# Reading substitutions in an antibody against CopZ

The target is the copper chaperone CopZ from Bacillota: MAEVTLQVEGMSCNHCKMSVERALKNLDGVTAATVDLGARTAHVTYDSSRVDIEAMKKAISDAGYEVK

The starting antibody Fv is: VH: EVQLVESGGGLVQPGGSLRLSCAASGFTLSDSLMNWVRQAPGKGLEWVGEIHKTLKRITTHYAESVKGRFTISRDDSKNSLYLQMNSLKTEDTAVYYCARAYSGYYDEDDPDYYEAPWGQGTTVTVSS VL: DIVMTQTPLSLSVTPGQPASISCKSSQSLLYSDGNSGLNWVLQKPGQSPQRLIYEASNRFSGVPDRFSGSGSGTDFTLKISRVEAEDVGVYYCMQEFELLTFGQGTKLEIK

Modelled complex:
Amino acid sequence: MAEVTLQVEGMSCNHCKMSVERALKNLDGVTAATVDLGARTAHVTYDSSRVDIEAMKKAISDAGYEVK
Amino acid sequence: EVQLVESGGGLVQPGGSLRLSCAASGFTLSDSLMNWVRQAPGKGLEWVGEIHKTLKRITTHYAESVKGRFTISRDDSKNSLYLQMNSLKTEDTAVYYCARAYSGYYDEDDPDYYEAPWGQGTTVTVSS
Amino acid sequence: DIVMTQTPLSLSVTPGQPASISCKSSQSLLYSDGNSGLNWVLQKPGQSPQRLIYEASNRFSGVPDRFSGSGSGTDFTLKISRVEAEDVGVYYCMQEFELLTFGQGTKLEIK
């Protein structure tokens, strides 16, 4: 089990928060994803043998946001 | 002071078209989630649709009653939101409001940031 | 779609008396942070809607403290501790959790 905090740009409301959290939780190997709108972060708990940070970046990008 | 002002309402016959405008001041539309809401005479509030711009894309969603006939767009250079209404029906008669979604957090240093204003409305009458 | 159900649909209240409005959603409005995507809106006669409460229990700036919201998930309540003449209008619960939907409205009148 690993944890990462991603800096995510473009999140402006609770719908953004839910969209990013859903996109991350849909990845195989992600067990938890929590967005902090004020800090513009997503904290992800994941199995590094099943998912990597590039997959997380792609999921966030496909949802319409950007990891810095 | 954050403000939204709708315009472009009027009388139109069934089958006609109108374009409504919503001008924002005191804030930029930027990545805000914006809604159109309508109220038929003597009725409650009814959601029409939303537009949301993120860094990478713009998404829209519509109520089933207007899908395929109404289109929401925005022009960031004019800080304005639009509602293009085609194939209008008598049941589209209403006051139309634009509204900004609540931001999801409060910033004590910029209380206007979490503002979720409603416009004053513009009236559309569809009648033969 | 998330269906919002308000009760009662009409209230007639003696000035100075309390009022209470219930709102129920067909699905949970609970966010991951424990807040709920439930708002309360007032439309006074002849005016556009104005926001009262966000995230179930927080007053917007300028809203008198006689207005209070409570509830979480699916069941929500708006209370007015002492109704004043200026409180007349139609009260809507409104969810912003997934798209935007409104309750039917509760008309508050002074008797």
């Amino acid at each position: 089990m690993a944890e990462v905090t991603l800096q995510v740009e473009g999140m402006s409301c609770n719908h953004c928060k839910m969209s990013v959290e859903r996109a991350l939780k849909n990845l195989d190997g992600v067990t938890a994803a929590t967005v902090d709108l004020g800090a513009r972060t997503a904290h992800v708990t994941y199995d590094s043998s099943r998912v990597d940070i590039e997959a997380m970046k792609k999921a966030i990008s496909d949802a319409g946001y950007e990891v810095k | 002071e954050v403000q939204l002002v709708e315009s472009g309402g009027g009388l139109v016959q069934p089958g006609g078209s109108l374009r409504l405008s919503c001008a924002a001041s005191g804030f930029t539309l930027s990545d805000s989630l914006m809604n159109w809401v309508r109220q038929a005479p003597g009725k409650g509030l009814e959601w029409v649709g939303e537009i949301h711009k993120t860094l990478k894309r713009i998404t829209t969603h519509y109520a089933e009653s207007v899908k395929g006939r109404f289109t929401i767009s925005r022009d960031d250079s004019k800080n304005s939101l639009y509602l293009q209404m085609n194939s209008l029906k008598t049941e589209d008669t209403a006051v139309y409001y634009c509204a900004r979604a609540y931001s999801g957090y409060y910033d004590e240093d910029d209380p206007d940031y979490y503002e979720a204003p409603w416009g004053q409305g513009t009236t559309v009458t569809v009648s033969s | 779609d998330i269906v919002m159900t308000q009760t009662p649909l009409s209230l007639s209240v003696t000035p100075g008396q309390p009022a209470s409005i219930s709102c129920k959603s067909s699905q949970s409005l609970l966010y991951s942070d424990g807040n709920s995507g439930l708002n309360w809106v007032l439309q006074k006669p002849g005016q556009s809607p104005q926001r009262l409460i966000y995230e179930a229990s927080n007053r917007f700036s300028g809203v008198p403290d006689r207005f209070s919201g409570s509830g979480s998930g699916t069941d929500f309540t708006l209370k007015i501790s002492r109704v004043e003449a200026e409180d007349v209008g139609v009260y809507y619960c409104m969810q912003e959790f997934e798209l935007l939907t409104f309750g039917q409205g509760t008309k508050l009148e002074i008797k």

The site spans CopZ's Glu9–Cys13 loop, the helix from Asn14 to Lys25, Leu37 and Gly38, and a helix end and loop from Ser61 to Glu66. Antibody residues carry H: (heavy) or L: (light) and are numbered sequentially along each chain; unprefixed residues belong to CopZ. Each design alters the parent sequence, the best so far. All structures and outcomes here come from computation, without experimental testing.

## H: arginine 57 to tyrosine

What does an aromatic ring do here in CDR-H2?

Prediction: Computed binding goes up, and this becomes the parent sequence. H:Arg57 hydrogen-bonds to the Asp62 and Ala63 backbones. H:Tyr57 keeps only the first bond but extends its packing from Ala63 to Gly64, while H:Leu55 gains contact with Tyr65. A flat ring may suit these small target residues.

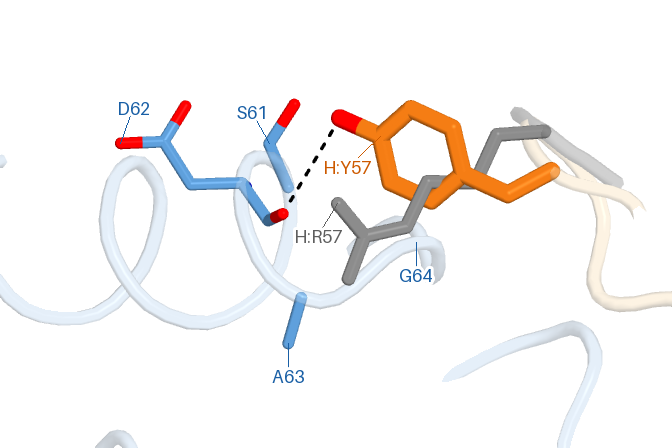
H: arginine 57 (gray) to tyrosine (orange), with the target's Ser61 to Gly64 in blue. These views use one predicted model apiece and draw its polar contacts as dashes; a bond that most other predictions lack is treated as absent in the text.

## H: leucine 55 to asparagine

How does a small amide fare in the same loop?

Prediction: Predicted binding is weaker. H:Asn55 retains the backbone bond with Gly64 and hydrogen-bonds to Glu66, which apparently cannot replace leucine's packing against Glu9, Gly10, Tyr65 and Glu66.

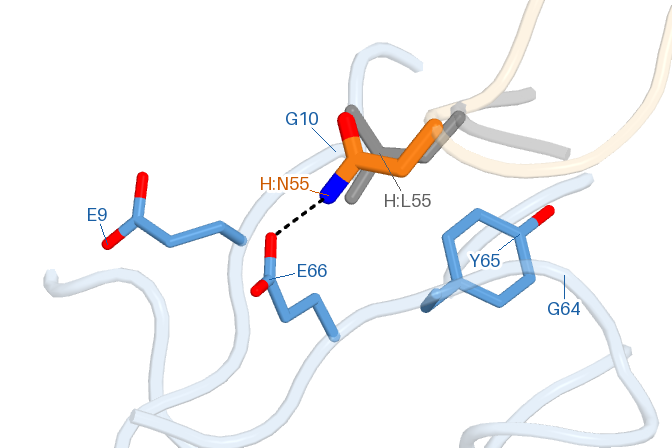
H: leucine 55 to asparagine, beside Glu9, Gly10, Tyr65 and Glu66.

## H: aspartate 31 to tyrosine, serine 32 to glutamine and tyrosine 102 to tryptophan

What follows from enlarging these CDR-H1 and CDR-H3 residues?

Prediction: The modelled interaction gets stronger, and all three substitutions are kept. H:Tyr31 preserves the backbone bond to Ser12. H:Gln32 newly grazes Ser12, and H:Trp102, like its predecessor, only brushes the target. Elsewhere, H:Lys56 trades a Ser61 hydrogen bond for a salt bridge with Asp62, which H:Tyr57 now rests against. These contacts single out no cause.

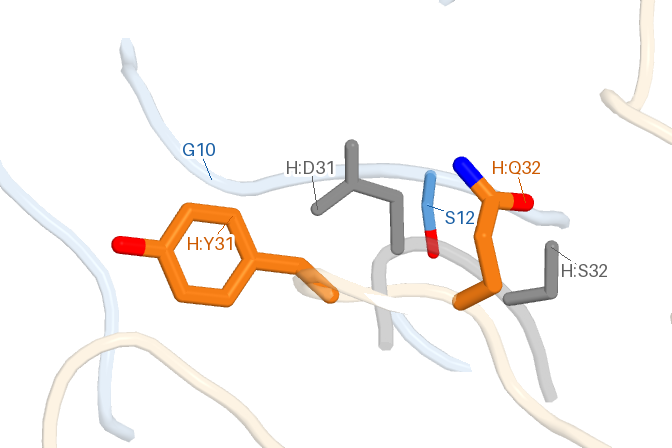
H: aspartate 31 to tyrosine and serine 32 to glutamine, near Gly10 and Ser12.

## H: aspartate 110 to glutamine; L: tyrosine 31 to glutamine and serine 32 to arginine

What happens when CDR-H3 and CDR-L1 shift toward positive charge?

Prediction: Computed binding goes down. H:Gln110 loses the salt bridge with Arg40. L:Gln31 still meets Met18 but swaps packing against Asn14 for a hydrogen bond. L:Arg32 gives up serine's bond to Glu21 and lies against Glu21 and Lys25. Repulsion from Lys25 may contribute, though no substitution is isolated.

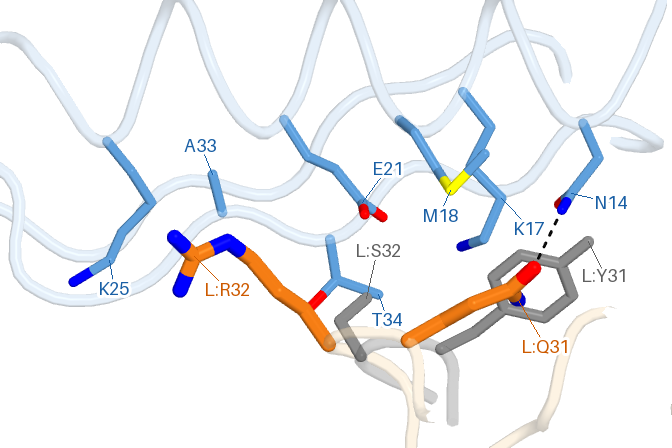
L: tyrosine 31 to glutamine and serine 32 to arginine, with Asn14, Met18, Glu21 and Lys25.

## H: tyrosine 31 to aspartate and tyrosine 57 to phenylalanine; L: phenylalanine 97 to glycine

How does the complex respond to changing three aromatics?

Prediction: This is predicted to destabilize the complex. H:Asp31 keeps the Ser12 bond, but H:Phe57 lacks the hydroxyl that bonds to Asp62, and L:Gly97 in CDR-L3 has no ring to cover Met18. A salt bridge forms between L:Glu98 and Arg22 as the one from H:Lys56 disappears. The cost may be shared.

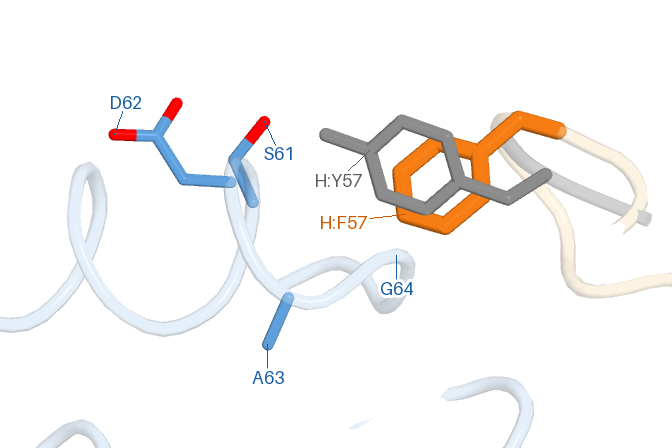
H: tyrosine 57 to phenylalanine, beside Ser61 to Gly64.

## H: lysine 56 to histidine and tyrosine 57 to lysine; L: serine 32 to lysine

What comes of rearranging charges in CDR-H2 and CDR-L1?

Prediction: Predicted binding is much weaker. In the parent sequence, both heavy-chain residues engage Asp62 and Gly64, and L:Ser32 bonds to Glu21. The new design cannot be placed reliably on CopZ, so its contacts offer no explanation.

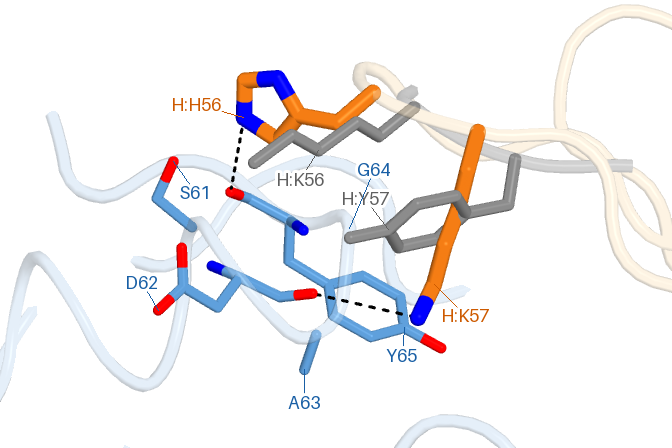
H: lysine 56 to histidine and tyrosine 57 to lysine, with Ser61 to Tyr65.

## H: leucine 55 to proline

How does CDR-H2 take to a constrained backbone?

Prediction: Proline is predicted to stabilize the complex and is carried forward. It keeps leucine's packing against Gly10, Tyr65 and Glu66. The backbone bond with Gly64 passes to H:Lys56, and H:Tyr31 reaches Gly10. Proline may hold the loop in a better-fitting shape.

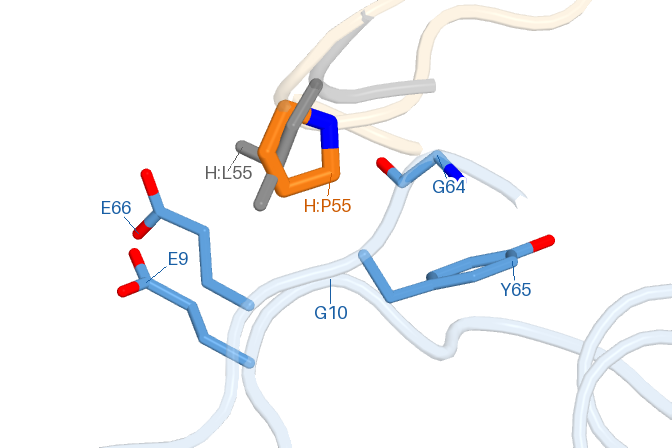
H: leucine 55 to proline, among Gly10, Gly64, Tyr65 and Glu66.

## H: tyrosine 31 to phenylalanine, glycine 104 to glutamate and tyrosine 105 to phenylalanine

What if two hydroxyls go and CDR-H3 gains an acid?

Prediction: The modelled interaction gets weaker. Both rings keep their contacts, H:Glu104 presses on Leu37 where glycine only grazes it, and H:Ser103 gains a bond to the Ser12 backbone. The contacts leave the decline unexplained.

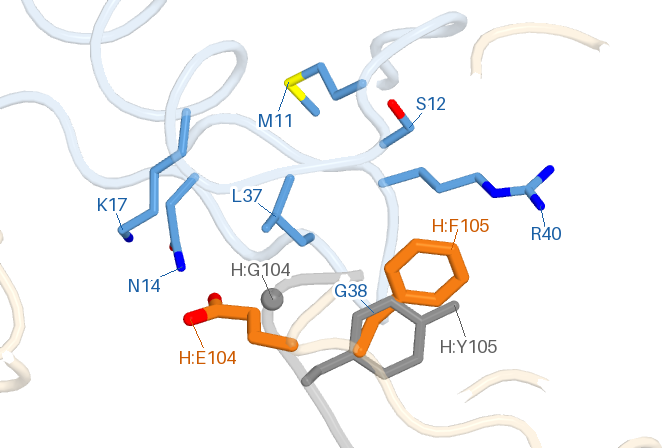
H: glycine 104 to glutamate and tyrosine 105 to phenylalanine, near Ser12, Leu37 and Gly38.

## H: tyrosine 31 to asparagine

What does an amide do at this CDR-H1 position?

Prediction: Computed binding goes down. The bond to Ser12 survives, since it uses the antibody's backbone, but contact with Gly10 vanishes. This suggests that the ring itself contributes.

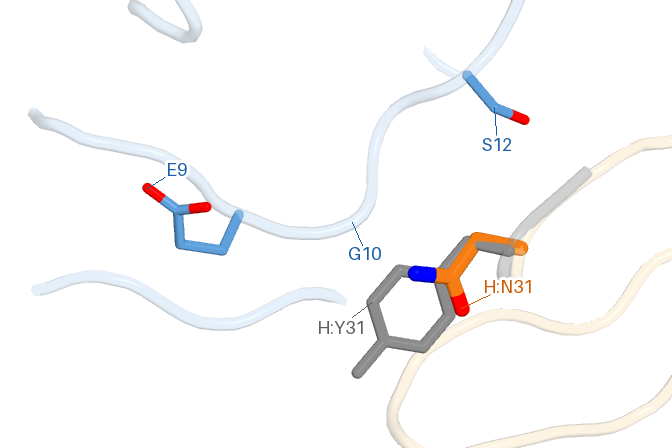
H: tyrosine 31 to asparagine, beside Glu9, Gly10 and Ser12.

## H: tyrosine 31 to aspartate

And what if the starting residue returns on its own?

Prediction: Predicted binding is far weaker. H:Asp31 bonds to and rests against Ser12 but loses Gly10. Aspartate resembles asparagine in size, so the larger penalty may reflect its negative charge near Glu9.

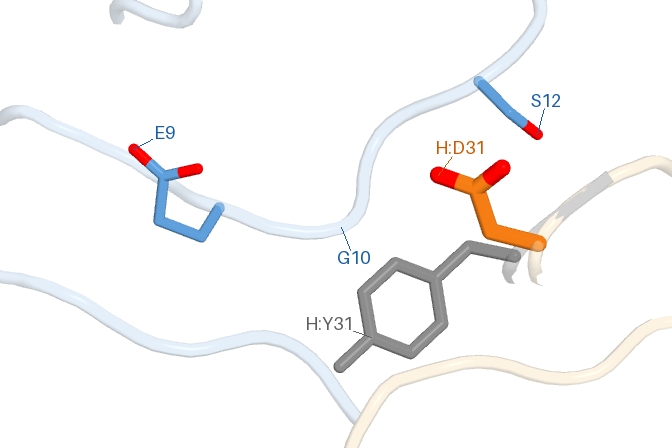
H: tyrosine 31 to aspartate, beside Glu9, Gly10 and Ser12.

## H: proline 55 to histidine

How does a polar ring compare in CDR-H2?

Prediction: Histidine is predicted to destabilize the complex. It hydrogen-bonds to Glu66, meets Glu9 and takes the Gly64 backbone bond from H:Lys56. However, it leaves Gly10 and Tyr65, and H:Tyr31 also loses Gly10. Again, a Glu66 bond seems a poor exchange for packing here.

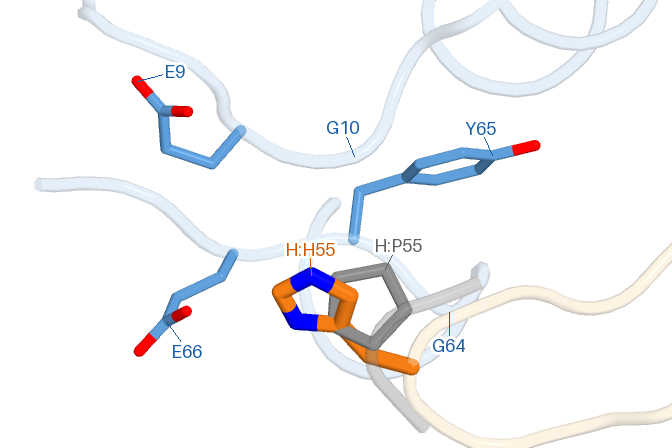
H: proline 55 to histidine, with Glu9, Gly10, Tyr65 and Glu66.

## H: leucine 33 to phenylalanine

What does a larger CDR-H1 side chain do beside Cys13?

Prediction: Computed binding goes down sharply. Leucine touches Cys13, whereas phenylalanine also reaches His15 and Cys16, and H:Tyr105 exchanges Gly38 for Ser12. The added contacts do not explain the drop, although crowding is plausible.

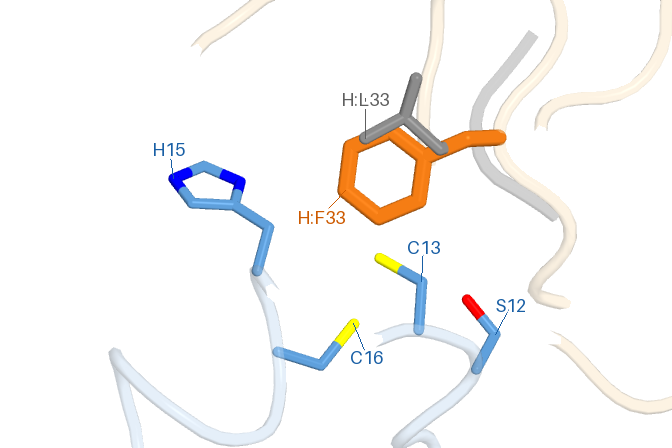
H: leucine 33 to phenylalanine, near Cys13, His15 and Cys16.

## H: threonine 54 to valine; L: serine 32 to threonine and glutamate 55 to phenylalanine

How does a less polar interface fare?

Prediction: The modelled interaction gets much weaker. H:Val54 keeps threonine's packing but cannot bond to the Gly64 backbone. In CDR-L2, L:Phe55 lies against Asn14 without glutamate's hydrogen bond. L:Thr32 still bonds to Glu21, so the two lost bonds are the likelier causes.

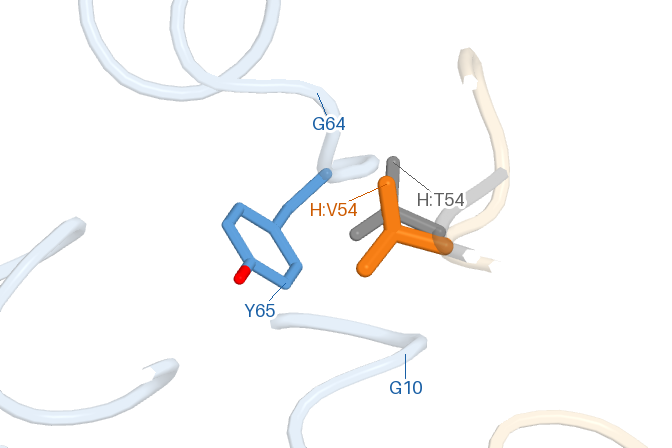
H: threonine 54 to valine, beside Gly10, Gly64 and Tyr65.

## H: lysine 56 to histidine and aspartate 110 to asparagine; L: serine 32 to tyrosine

What results from two new rings and an amide?

Prediction: Predicted binding is stronger, giving a new parent sequence. H:His56 keeps lysine's Gly64 contacts and adds hydrogen bonds to Ser61, Glu66 and the Tyr65 backbone. L:Tyr32 trades the Glu21 bond for packing along Met18, Glu21, Arg22 and Lys25. H:Asn110 loses a glancing contact with Gly38, and H:Tyr31 gains a bond to Glu9. Either new ring, or both, could account for the gain.

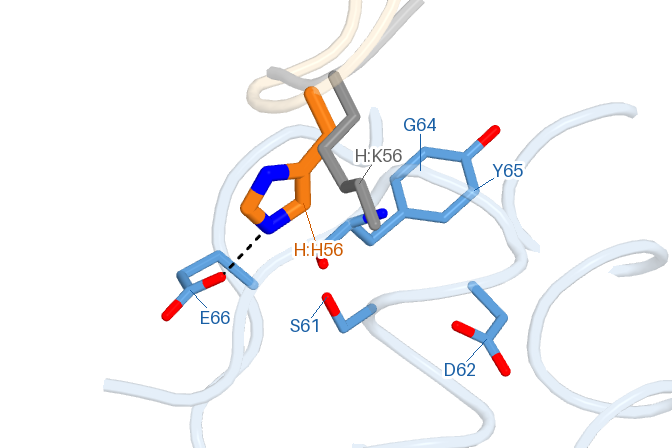
H: lysine 56 to histidine, with Ser61, Gly64, Tyr65 and Glu66.

## H: proline 55 to leucine

How does the original leucine behave beside H:His56?

Prediction: Computed binding goes down steeply. Leucine touches the same four residues as proline, but takes the Gly64 backbone bond from H:His56, and H:Tyr31 loses Glu9. Proline's value therefore probably lies in positioning other residues.

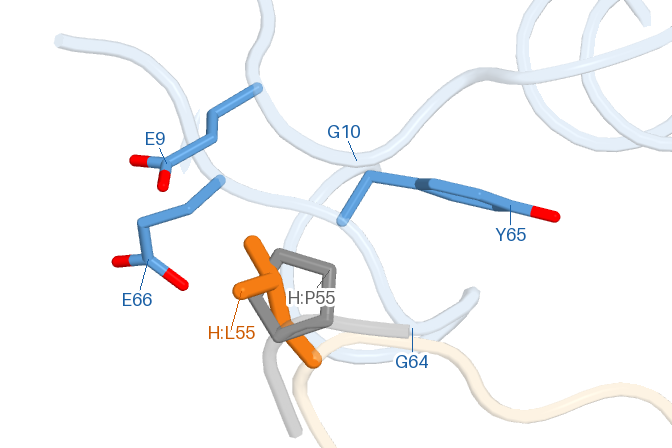
H: proline 55 to leucine, among Glu9, Gly10 and Gly64 to Glu66.

## What CopZ wants from a binder

The best design combines H:Tyr31, H:Gln32, H:Pro55, H:His56, H:Tyr57, H:Trp102, H:Asn110 and L:Tyr32. Its interface is modelled confidently, and its predicted binding is far stronger than at the start.

Its sequence is: VH: EVQLVESGGGLVQPGGSLRLSCAASGFTLSYQLMNWVRQAPGKGLEWVGEIHKTPHYITTHYAESVKGRFTISRDDSKNSLYLQMNSLKTEDTAVYYCARAWSGYYDEDNPDYYEAPWGQGTTVTVSS VL: DIVMTQTPLSLSVTPGQPASISCKSSQSLLYYDGNSGLNWVLQKPGQSPQRLIYEASNRFSGVPDRFSGSGSGTDFTLKISRVEAEDVGVYYCMQEFELLTFGQGTKLEIK

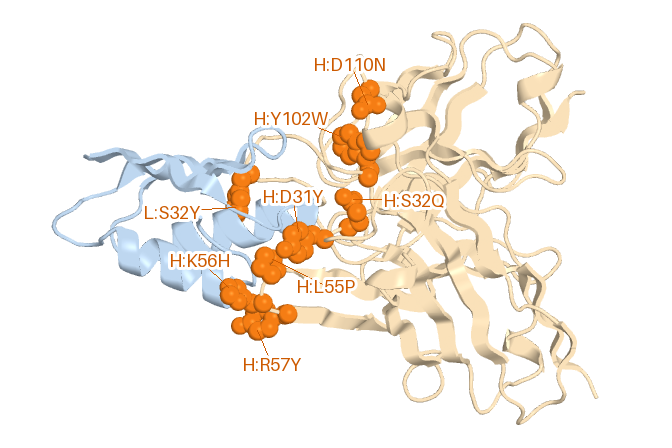
The final complex, with CopZ pale blue, the antibody pale orange and substituted side chains as orange spheres.

The predictions favor a CDR-H2 that follows Ser61 to Glu66 closely: a hydroxyl at H:Thr54, rigidity at H:Pro55, and hydrogen-bonding rings at H:His56 and H:Tyr57. In CDR-H1, they favor H:Tyr31 against Glu9 and Gly10, and the moderately sized H:Leu33 beside Cys13. Along the helix, they point to aromatics at L:Tyr31, L:Tyr32 and L:Phe97, with L:Glu55 bonding to Asn14. Support for these light-chain residues, H:Thr54 and H:His56 comes only from combined substitutions.

The predictions disfavor replacing H:Pro55, enlarging H:Leu33 to phenylalanine, or exchanging H:Tyr31 for a small polar residue, especially an acid. More tentatively, they discourage positive charge near Lys25 and the loss of hydrogen bonds to Gly64 and Asn14.